The target is an IclR-type helix-turn-helix domain-containing protein from Sphingomonas, and the sequence used here may represent just one of its domains.

Target sequence: MTGGTPDSGAQDHDAPTRERLVQEARRSIIARRALTGRLPPAFIPDPALDFLKALYVAQAEGRGMSRRELCDQTTVAPSVAARWIGALVAEALAFERAGEVHLSAHGLSVVEDGMRAVIAATSDLP

The site considered here was mostly helical. It took in parts of the target segments E24–K53, R83–L93 and V110–P126, with loops around P40 and at the C-terminus. The design was a 64-residue minibinder with three helices.

Starting design: SEEREIMKKMMKILDQEDLREALKRVEDYLEKKGGISPKEEIEIVFAFLYQMKNYRKFLEVILR

Structure prediction before any mutation:
């Protein structure tokens, strides 16, 4: 008799692994950069969600991100970044510790649910 | 061709009215700007549609 119980992550062709969720977050950040400088800022959604995605990628790499790193990676002006980072902390999606911004447990859950939804909605796109 | 398949996927996304209107604004802007190759336009449109769907999905999760 086989001793294996089906892994919930292996039961579905479309069930995304954490690695796939992280990769999708990276893709989202790249897509925003492709629009910067090509479209007016008014057409591009606010960067707060890309901060969450950047923090998610950093967490997968075992680290947080300084405010400067968030500005640099998302190509957002420092004053805009400060406002949005402050909002994320106020909403308890992120927290600051030792000069770095990190996802909270709630923020992590939100980002992963969001990335699952994005993958499901874009699975038919190249 | 690969470009034709990309366009078919984009048209299916456009069945949603808000996305169609948002895409029209982008297309109007790019037409007025001019000097955009067909390949560049496809890249911009694809990235824009991806960001709009991504933004909507995150808002659904965050605000609800």

All structures and outcomes were computed, not measured, with each mutation's effect inferred from how a predictive model rated the interface. The model could not place the starting design on the target with confidence. Each step mutated the working design, meaning the best one so far, and was compared with it.

## Step 1: R25→E + L30→W

With R25→E + L30→W, the binder was less likely to bind, by the model. These mutations in helix 2 reversed a charge and replaced a leucine with a much bulkier aromatic ring. Neither version had a reliable pose, so contacts could not explain the decline. The starting sequence remained the working design.

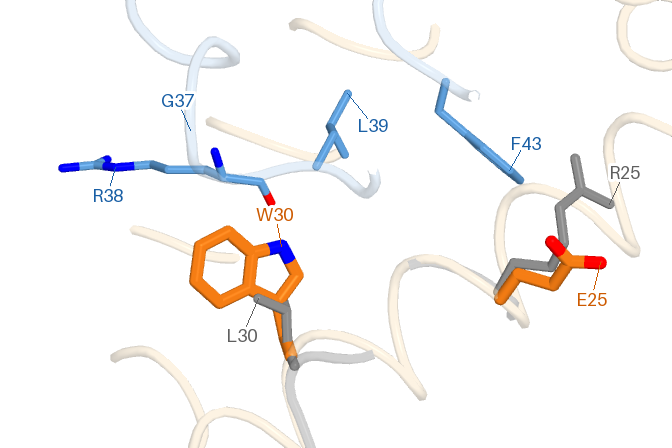
R25→E + L30→W near target G37, R38, L39 and F43, with old side chains in gray, new ones in orange and target residues in blue. Dashes in these pictures mark polar contacts in a single prediction; some don't hold up in repeat predictions, and the text doesn't count them.

## Step 2: K9→E

K9→E made no appreciable difference to the prediction. It turned a positive side chain in helix 1 into a negative one, but the binder's placement stayed uncertain, leaving no dependable contacts to interpret. The mutation was not kept.

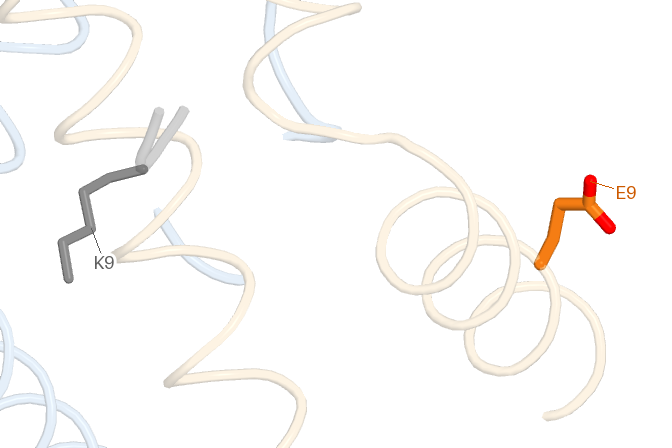
K9→E, with the old binder overlaid on the new pose and no target residue near enough to draw.

## Step 3: F58→K

The calculation disfavored F58→K. A hydrophobic ring in helix 3 became a flexible, charged side chain, which is generally costly to bury. That may have mattered, although without a trustworthy pose for either sequence the cause stayed open. F58 was retained.

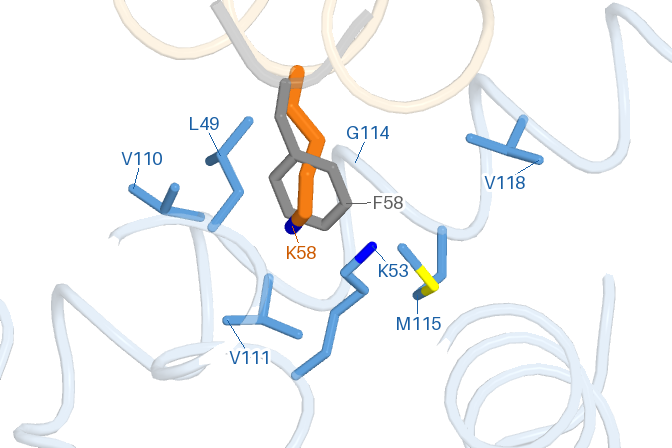
F58→K among target L49, K53, V110, V111, G114, M115 and V118.

## Step 4: L49→R + K57→A

L49→R + K57→A was predicted to strengthen binding greatly. The binder now had a well-defined pose, in which both positions on helix 3 met the target. Binder R49 lay against target L125, while binder A57 nestled against target A117 and V118.

Alanine's methyl group lets a helix approach a nonpolar surface closely, so removing the long, charged lysine plausibly cleared the way. Arginine can also pack against leucine through the hydrocarbon part of its side chain. Neither mutation was tested alone, so the gain belonged to the pair, and both entered the working design.

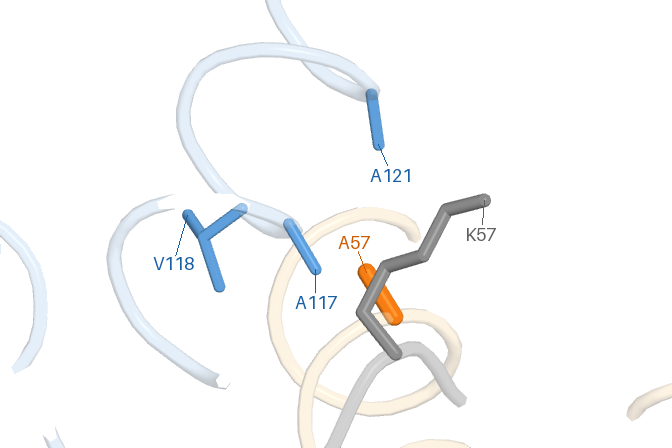
K57→A beside target A117, V118 and A121.

## Step 5: Q51→F + N54→V

The variant carrying Q51→F + N54→V came out behind in the prediction. In helix 3, binder Q51 had rested on target A31, R32 and L35, and phenylalanine traded A31 for P45. Binder N54 had formed hydrogen bonds to target S28 and K53 while touching V118. Valine still touched S28 and V118, but its side chain could form no hydrogen bonds.

New contacts from binder F48 to target L39 and binder I62 to target L49 did not make up the difference. Covering polar target groups while removing their partner is a likely cost, though the phenylalanine may also have contributed. Both mutations were dropped.

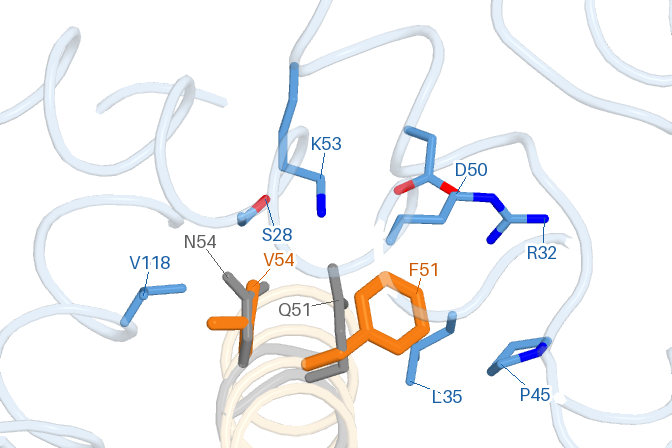
Q51→F + N54→V with target S28, R32, L35, P45, D50, K53 and V118.

## Step 6: E3→M + A57→E

E3→M + A57→E was predicted to be damaging. In helix 1, methionine kept the contacts that binder E3 had made with target W84 and A87, and also reached L88 and E91. In helix 3, binder E57 touched target V118 and A121 but no longer A117. Elsewhere, binder R4 lost its salt bridge to target E91, binder M7 left target W84, and binder R49 left target L125.

A carboxylate against a nonpolar patch gives up water without gaining a partner, which made E57 the more plausible culprit. This step could not separate the two mutations, and the working design stayed as it was.

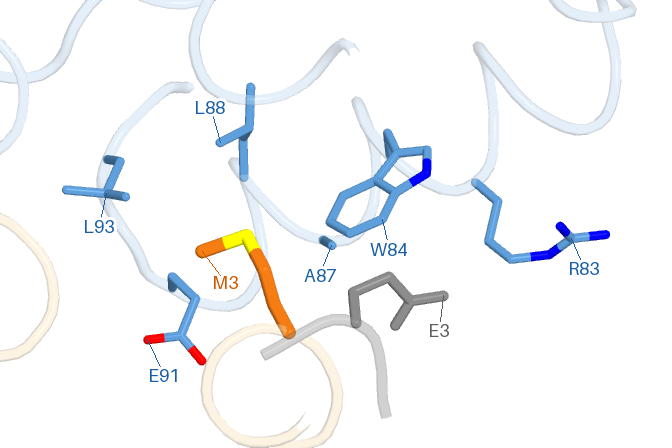
E3→M near target R83, W84, A87, L88, E91 and L93.

## Step 7: R49→E + K53→D

R49→E + K53→D was predicted to weaken binding sharply. Binder R49 and K53 had both leaned on target L125 from helix 3, and neither acidic replacement held a lasting contact with the target.

The shorter side chains offered less hydrocarbon to lay against leucine. They also brought negative charge toward a target tail carrying D124, which may have added to the penalty. The pair was rejected.

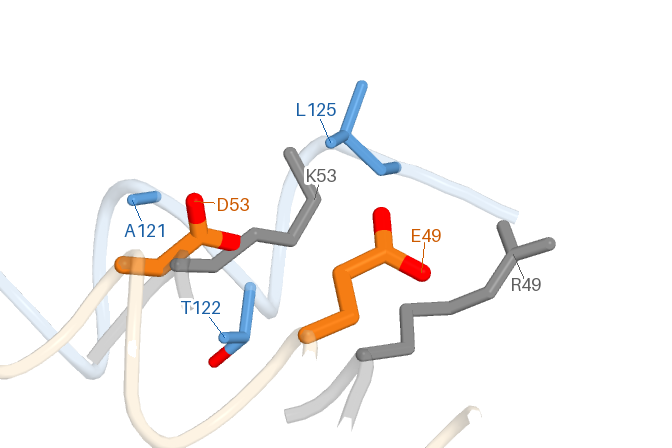
R49→E + K53→D near target A121, T122 and L125.

## Step 8: M10→Q

M10→Q came out ahead in the prediction. Binder M10, in helix 1, had touched target D46, whereas glutamine made no consistent target contact. Farther away, binder I62 shifted from target V110 to target L49.

Methionine is a poor partner for a charged aspartate, and a polar residue facing water may have suited the position better. The contacts alone did not clearly explain the gain. Q10 was carried forward.

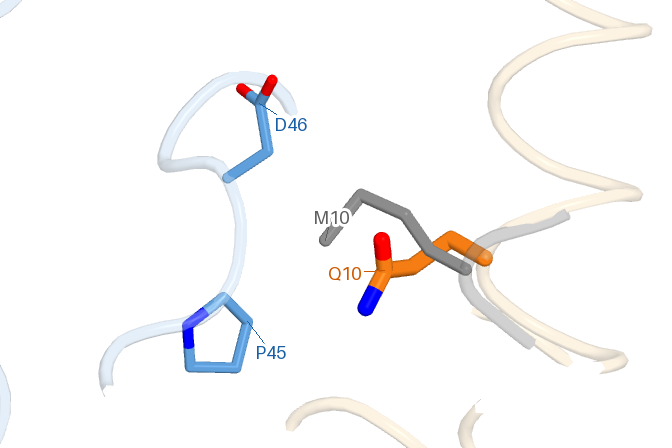
M10→Q near target P45 and D46.

## Step 9: E2→W + E3→M

The calculation favored E2→W + E3→M. At the start of helix 1, binder E2 had lacked a stable partner, but tryptophan lay across target R83, W84 and A87. Binder M3 again extended beyond target W84 and A87 to L88 and E91. Binder Y50 also gained a hydrogen bond to target S28, and binder I62 regained target V110.

The new side chains probably suited this largely nonpolar patch better than glutamates, and they removed negative charge near target E91. Their individual shares were unknown, but the presence of M3 in an improved design strengthened the suspicion against E57 in step 6. Both mutations joined the working design.

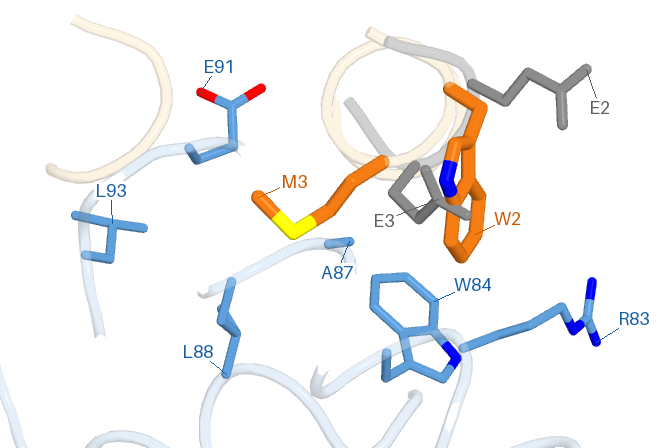
E2→W + E3→M with target R83, W84, A87, L88, E91 and L93.

## Step 10: K53→V

K53→V was predicted to be tolerated, with no clear gain. By now binder K53 touched target T122 and L125 and formed a salt bridge with D124. Valine gave up the salt bridge, kept the packing and added target A121.

Positive charge was therefore dispensable here in the model. Read alongside step 7, this suggested that a side chain able to pack on the target's tail mattered more. The working design kept lysine.

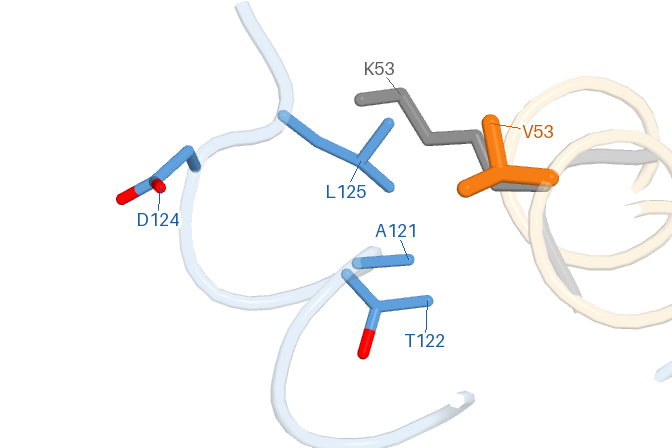
K53→V beside target A121, T122, D124 and L125.

## Step 11: I44→L

The prediction was essentially unchanged by I44→L. Binder I44, early in helix 3, had touched target R38 and L39. Leucine touched L35 and R38 instead, while binder L30 picked up target L39. These equally sized hydrophobic side chains seemed to cover the area comparably well, and I44 stayed.

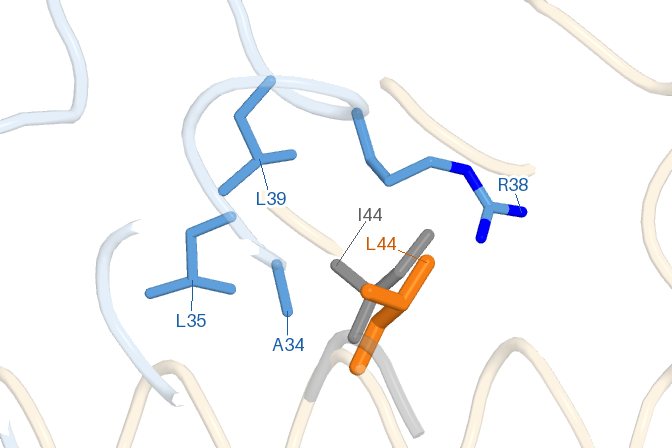
I44→L with target A34, L35, R38 and L39.

## Step 12: Y55→K + F58→Y

After Y55→K + F58→Y, the binder was far less likely to bind, by the model, which could no longer settle on a pose. In helix 3, binder Y55 had covered target P45 and L49. Binder F58 had occupied a mostly hydrophobic pocket formed by target L49, L52, K53, V111, G114 and M115.

Lysine replaced a packing ring with a charge, and tyrosine may have pushed a hydroxyl group into a space with no suitable partner. Either could have disrupted the interface, and both were discarded.

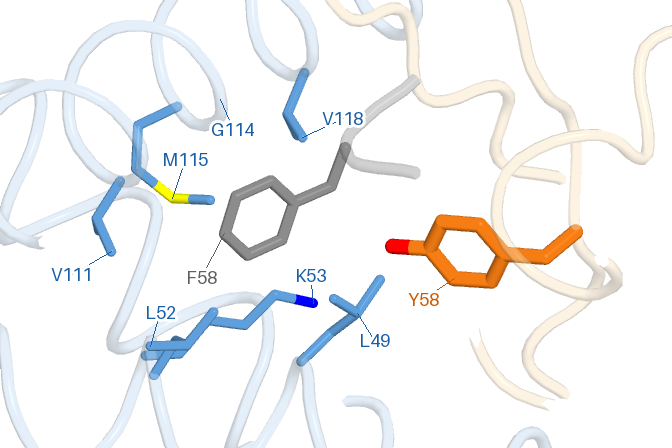
F58→Y, with the variant overlaid on the earlier design's pose, among target L49, L52, K53, V111, G114, M115 and V118.

## Step 13: Y50→E

Y50→E on its own was predicted to be severely damaging. From helix 3, binder Y50 had hydrogen-bonded to target E24 and S28 while packing against R27, S28, A31, T122 and L125. Glutamate lost these interactions and placed its negative charge close to that of target E24. Nearby, binder R49 and M52 lost their contacts with target L125 and P45, respectively.

Tyrosine apparently suited this spot because its ring spanned separate segments of the target while its hydroxyl met polar groups. Lost packing and charge repulsion probably both hurt. Y50 was retained.

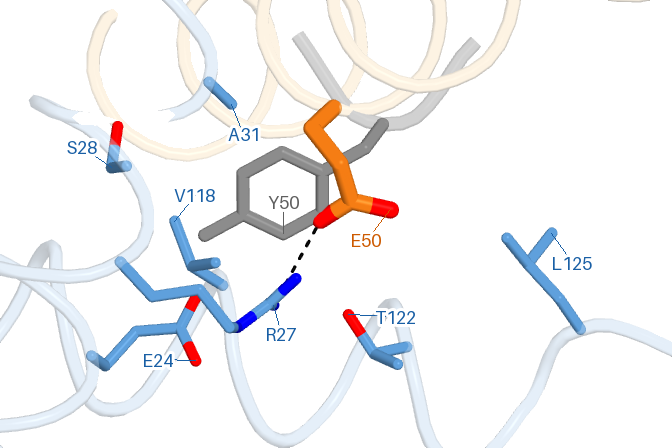
Y50→E among target E24, R27, S28, A31, V118, T122 and L125.

## Step 14: R25→A + F58→M

R25→A + F58→M came out level in the prediction. Binder R25 had only grazed target F43, and alanine packed against it. Binder M58 stayed in the pocket, touching target L49, K53, G114 and M115 but losing L52 and V111. Binder Y50 lost its hydrogen bond to target S28, while binder Q51 gained one to that residue's backbone.

Methionine seemed a workable substitute, suggesting that the pocket needed hydrophobic bulk more than an aromatic ring, although A25 could have masked a cost. Neither mutation was adopted.

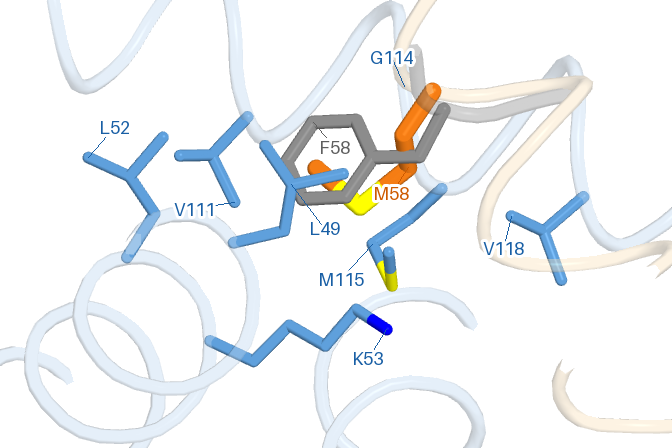
F58→M among target L49, L52, K53, V111, G114, M115 and V118.

## Step 15: V26→L

The calculation was indifferent to V26→L. Both side chains reached from helix 2 to target L39 and F43, so the larger leucine found no new partner. Binder Y50 lost its hydrogen bond to target S28 and binder M52 lost target P45, without an evident net penalty. The working design kept V26.

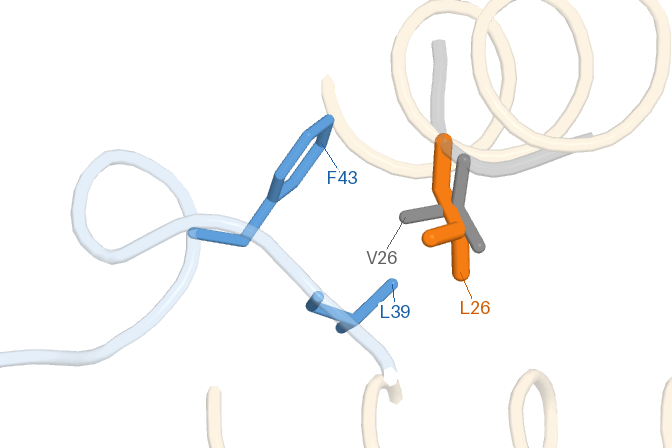
V26→L against target L39 and F43.

## Step 16: R25→Q + A57→V

R25→Q + A57→V was predicted to weaken binding. Binder Q25 made fuller contact with target F43 than arginine had, and binder V57 touched the same target A117 and V118 as alanine. The losses lay elsewhere: binder F46 and R49 parted from target P126 and L125, and binder Y50 lost its hydrogen bond to target S28.

Valine's branched side chain may have held helix 3 slightly away from the target, which would make size as well as charge important at position 57. An effect of Q25 could not be excluded. The pair was set aside.

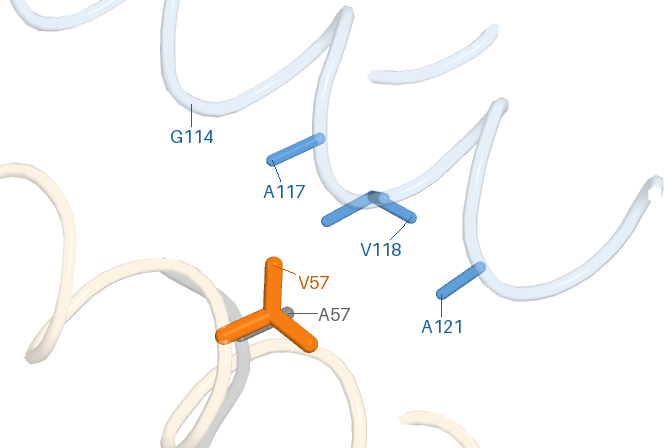
A57→V beside target G114, A117, V118 and A121.

## Step 17: I44→L + F48→Y

I44→L + F48→Y was predicted to be tolerated but offered no advantage. Binder L44 kept target R38 and lost L39. One turn along helix 3, binder Y48 preserved phenylalanine's contacts with target L35 and F43, added L39, and hydrogen-bonded to the backbone of F43.

Binder M7 and L30 also gained contacts, but binder I62 lost target L49 and V110, and binder Y50 lost its bond to target S28. Gains and losses may have cancelled. Since I44→L had been neutral alone, tyrosine appeared acceptable at position 48, but neither mutation was carried forward.

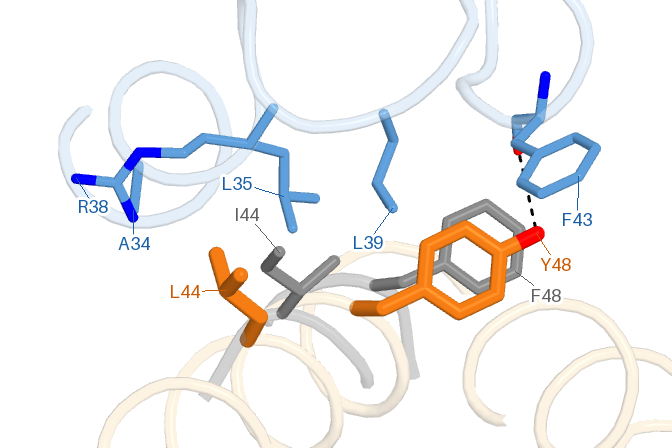
I44→L + F48→Y with target A34, L35, R38, L39 and F43.

## Step 18: F48→L + A57→D

The calculation strongly disfavored F48→L + A57→D. Binder L48 kept target L35 but no longer reached F43, and binder D57 only brushed target A117 and A121, losing V118. Binder E40 lost its salt bridge to target R38, while binder F46 and R49 again parted from target P126 and L125. Scattered new contacts, such as binder V61 with target V110, did not compensate.

An aspartate facing the nonpolar patch fitted the pattern of trouble with anything larger than alanine at position 57, though the missing ring at position 48 may have shared the blame. Both mutations were rejected.

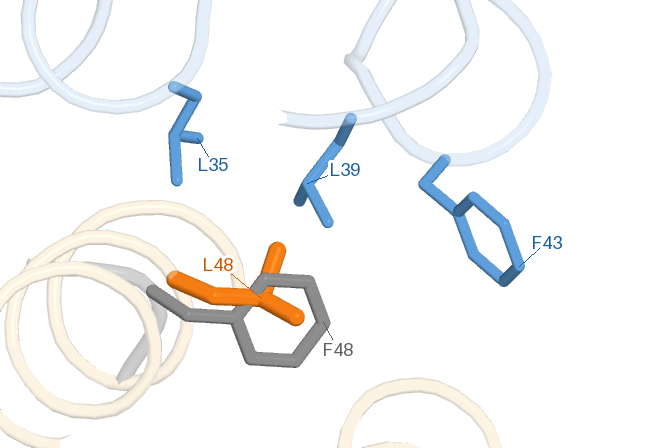
F48→L near target L35, L39 and F43.

## The resulting design

The best design overall was the one reached in step 9, carrying E2→W + E3→M + M10→Q + L49→R + K57→A. It came out far ahead of the start in the prediction and had a confidently modelled interface.

Final design: SWMREIMKKQMKILDQEDLREALKRVEDYLEKKGGISPKEEIEIVFAFRYQMKNYRAFLEVILR

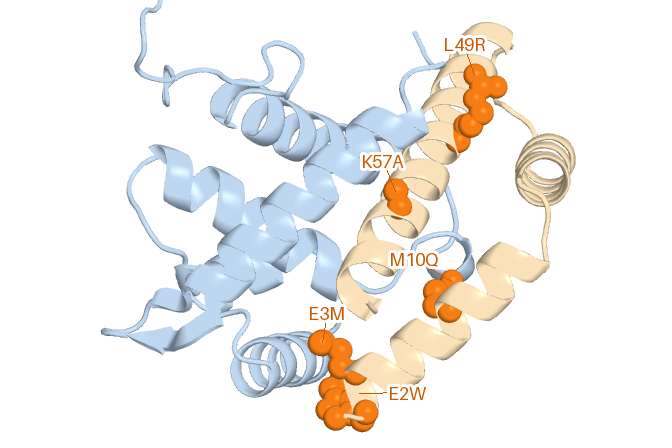
The whole final complex, with the target in pale blue, the binder in pale orange and the side chains that differ from the start as orange spheres.

## What this target wants from a binder

The predictions favored an interface carried by binder helix 3. Its clearest preference was for tyrosine at position 50, packed between target helical surfaces and hydrogen-bonded to target E24. Position 58 suited a large nonpolar residue, phenylalanine or possibly methionine, in the pocket around target L49 and M115. Position 57 did best with alanine against target A117 and V118, although its alternatives were always tested alongside other mutations.

Around this core, the model favored side chains that could pack on target L125, with arginine at binder position 49 and lysine or valine at 53. Paired mutations also supported keeping an aromatic ring at binder position 48, tyrosine at 55, and the polar Q51 and N54. In helix 1, W2 and M3 together were favored over the target W84 patch, as was glutamine over methionine at position 10. Conservative hydrophobic swaps at binder positions 26 and 44 made little difference.

The predictions argued against glutamate at binder position 50, acidic residues at 49 and 53 together, and charge or extra bulk at 57. Variants with lysine or tyrosine at 58 also fared poorly. Additional contacts did not by themselves guarantee a better prediction, and the model generally preferred side chains whose size and polarity matched the target surface they faced.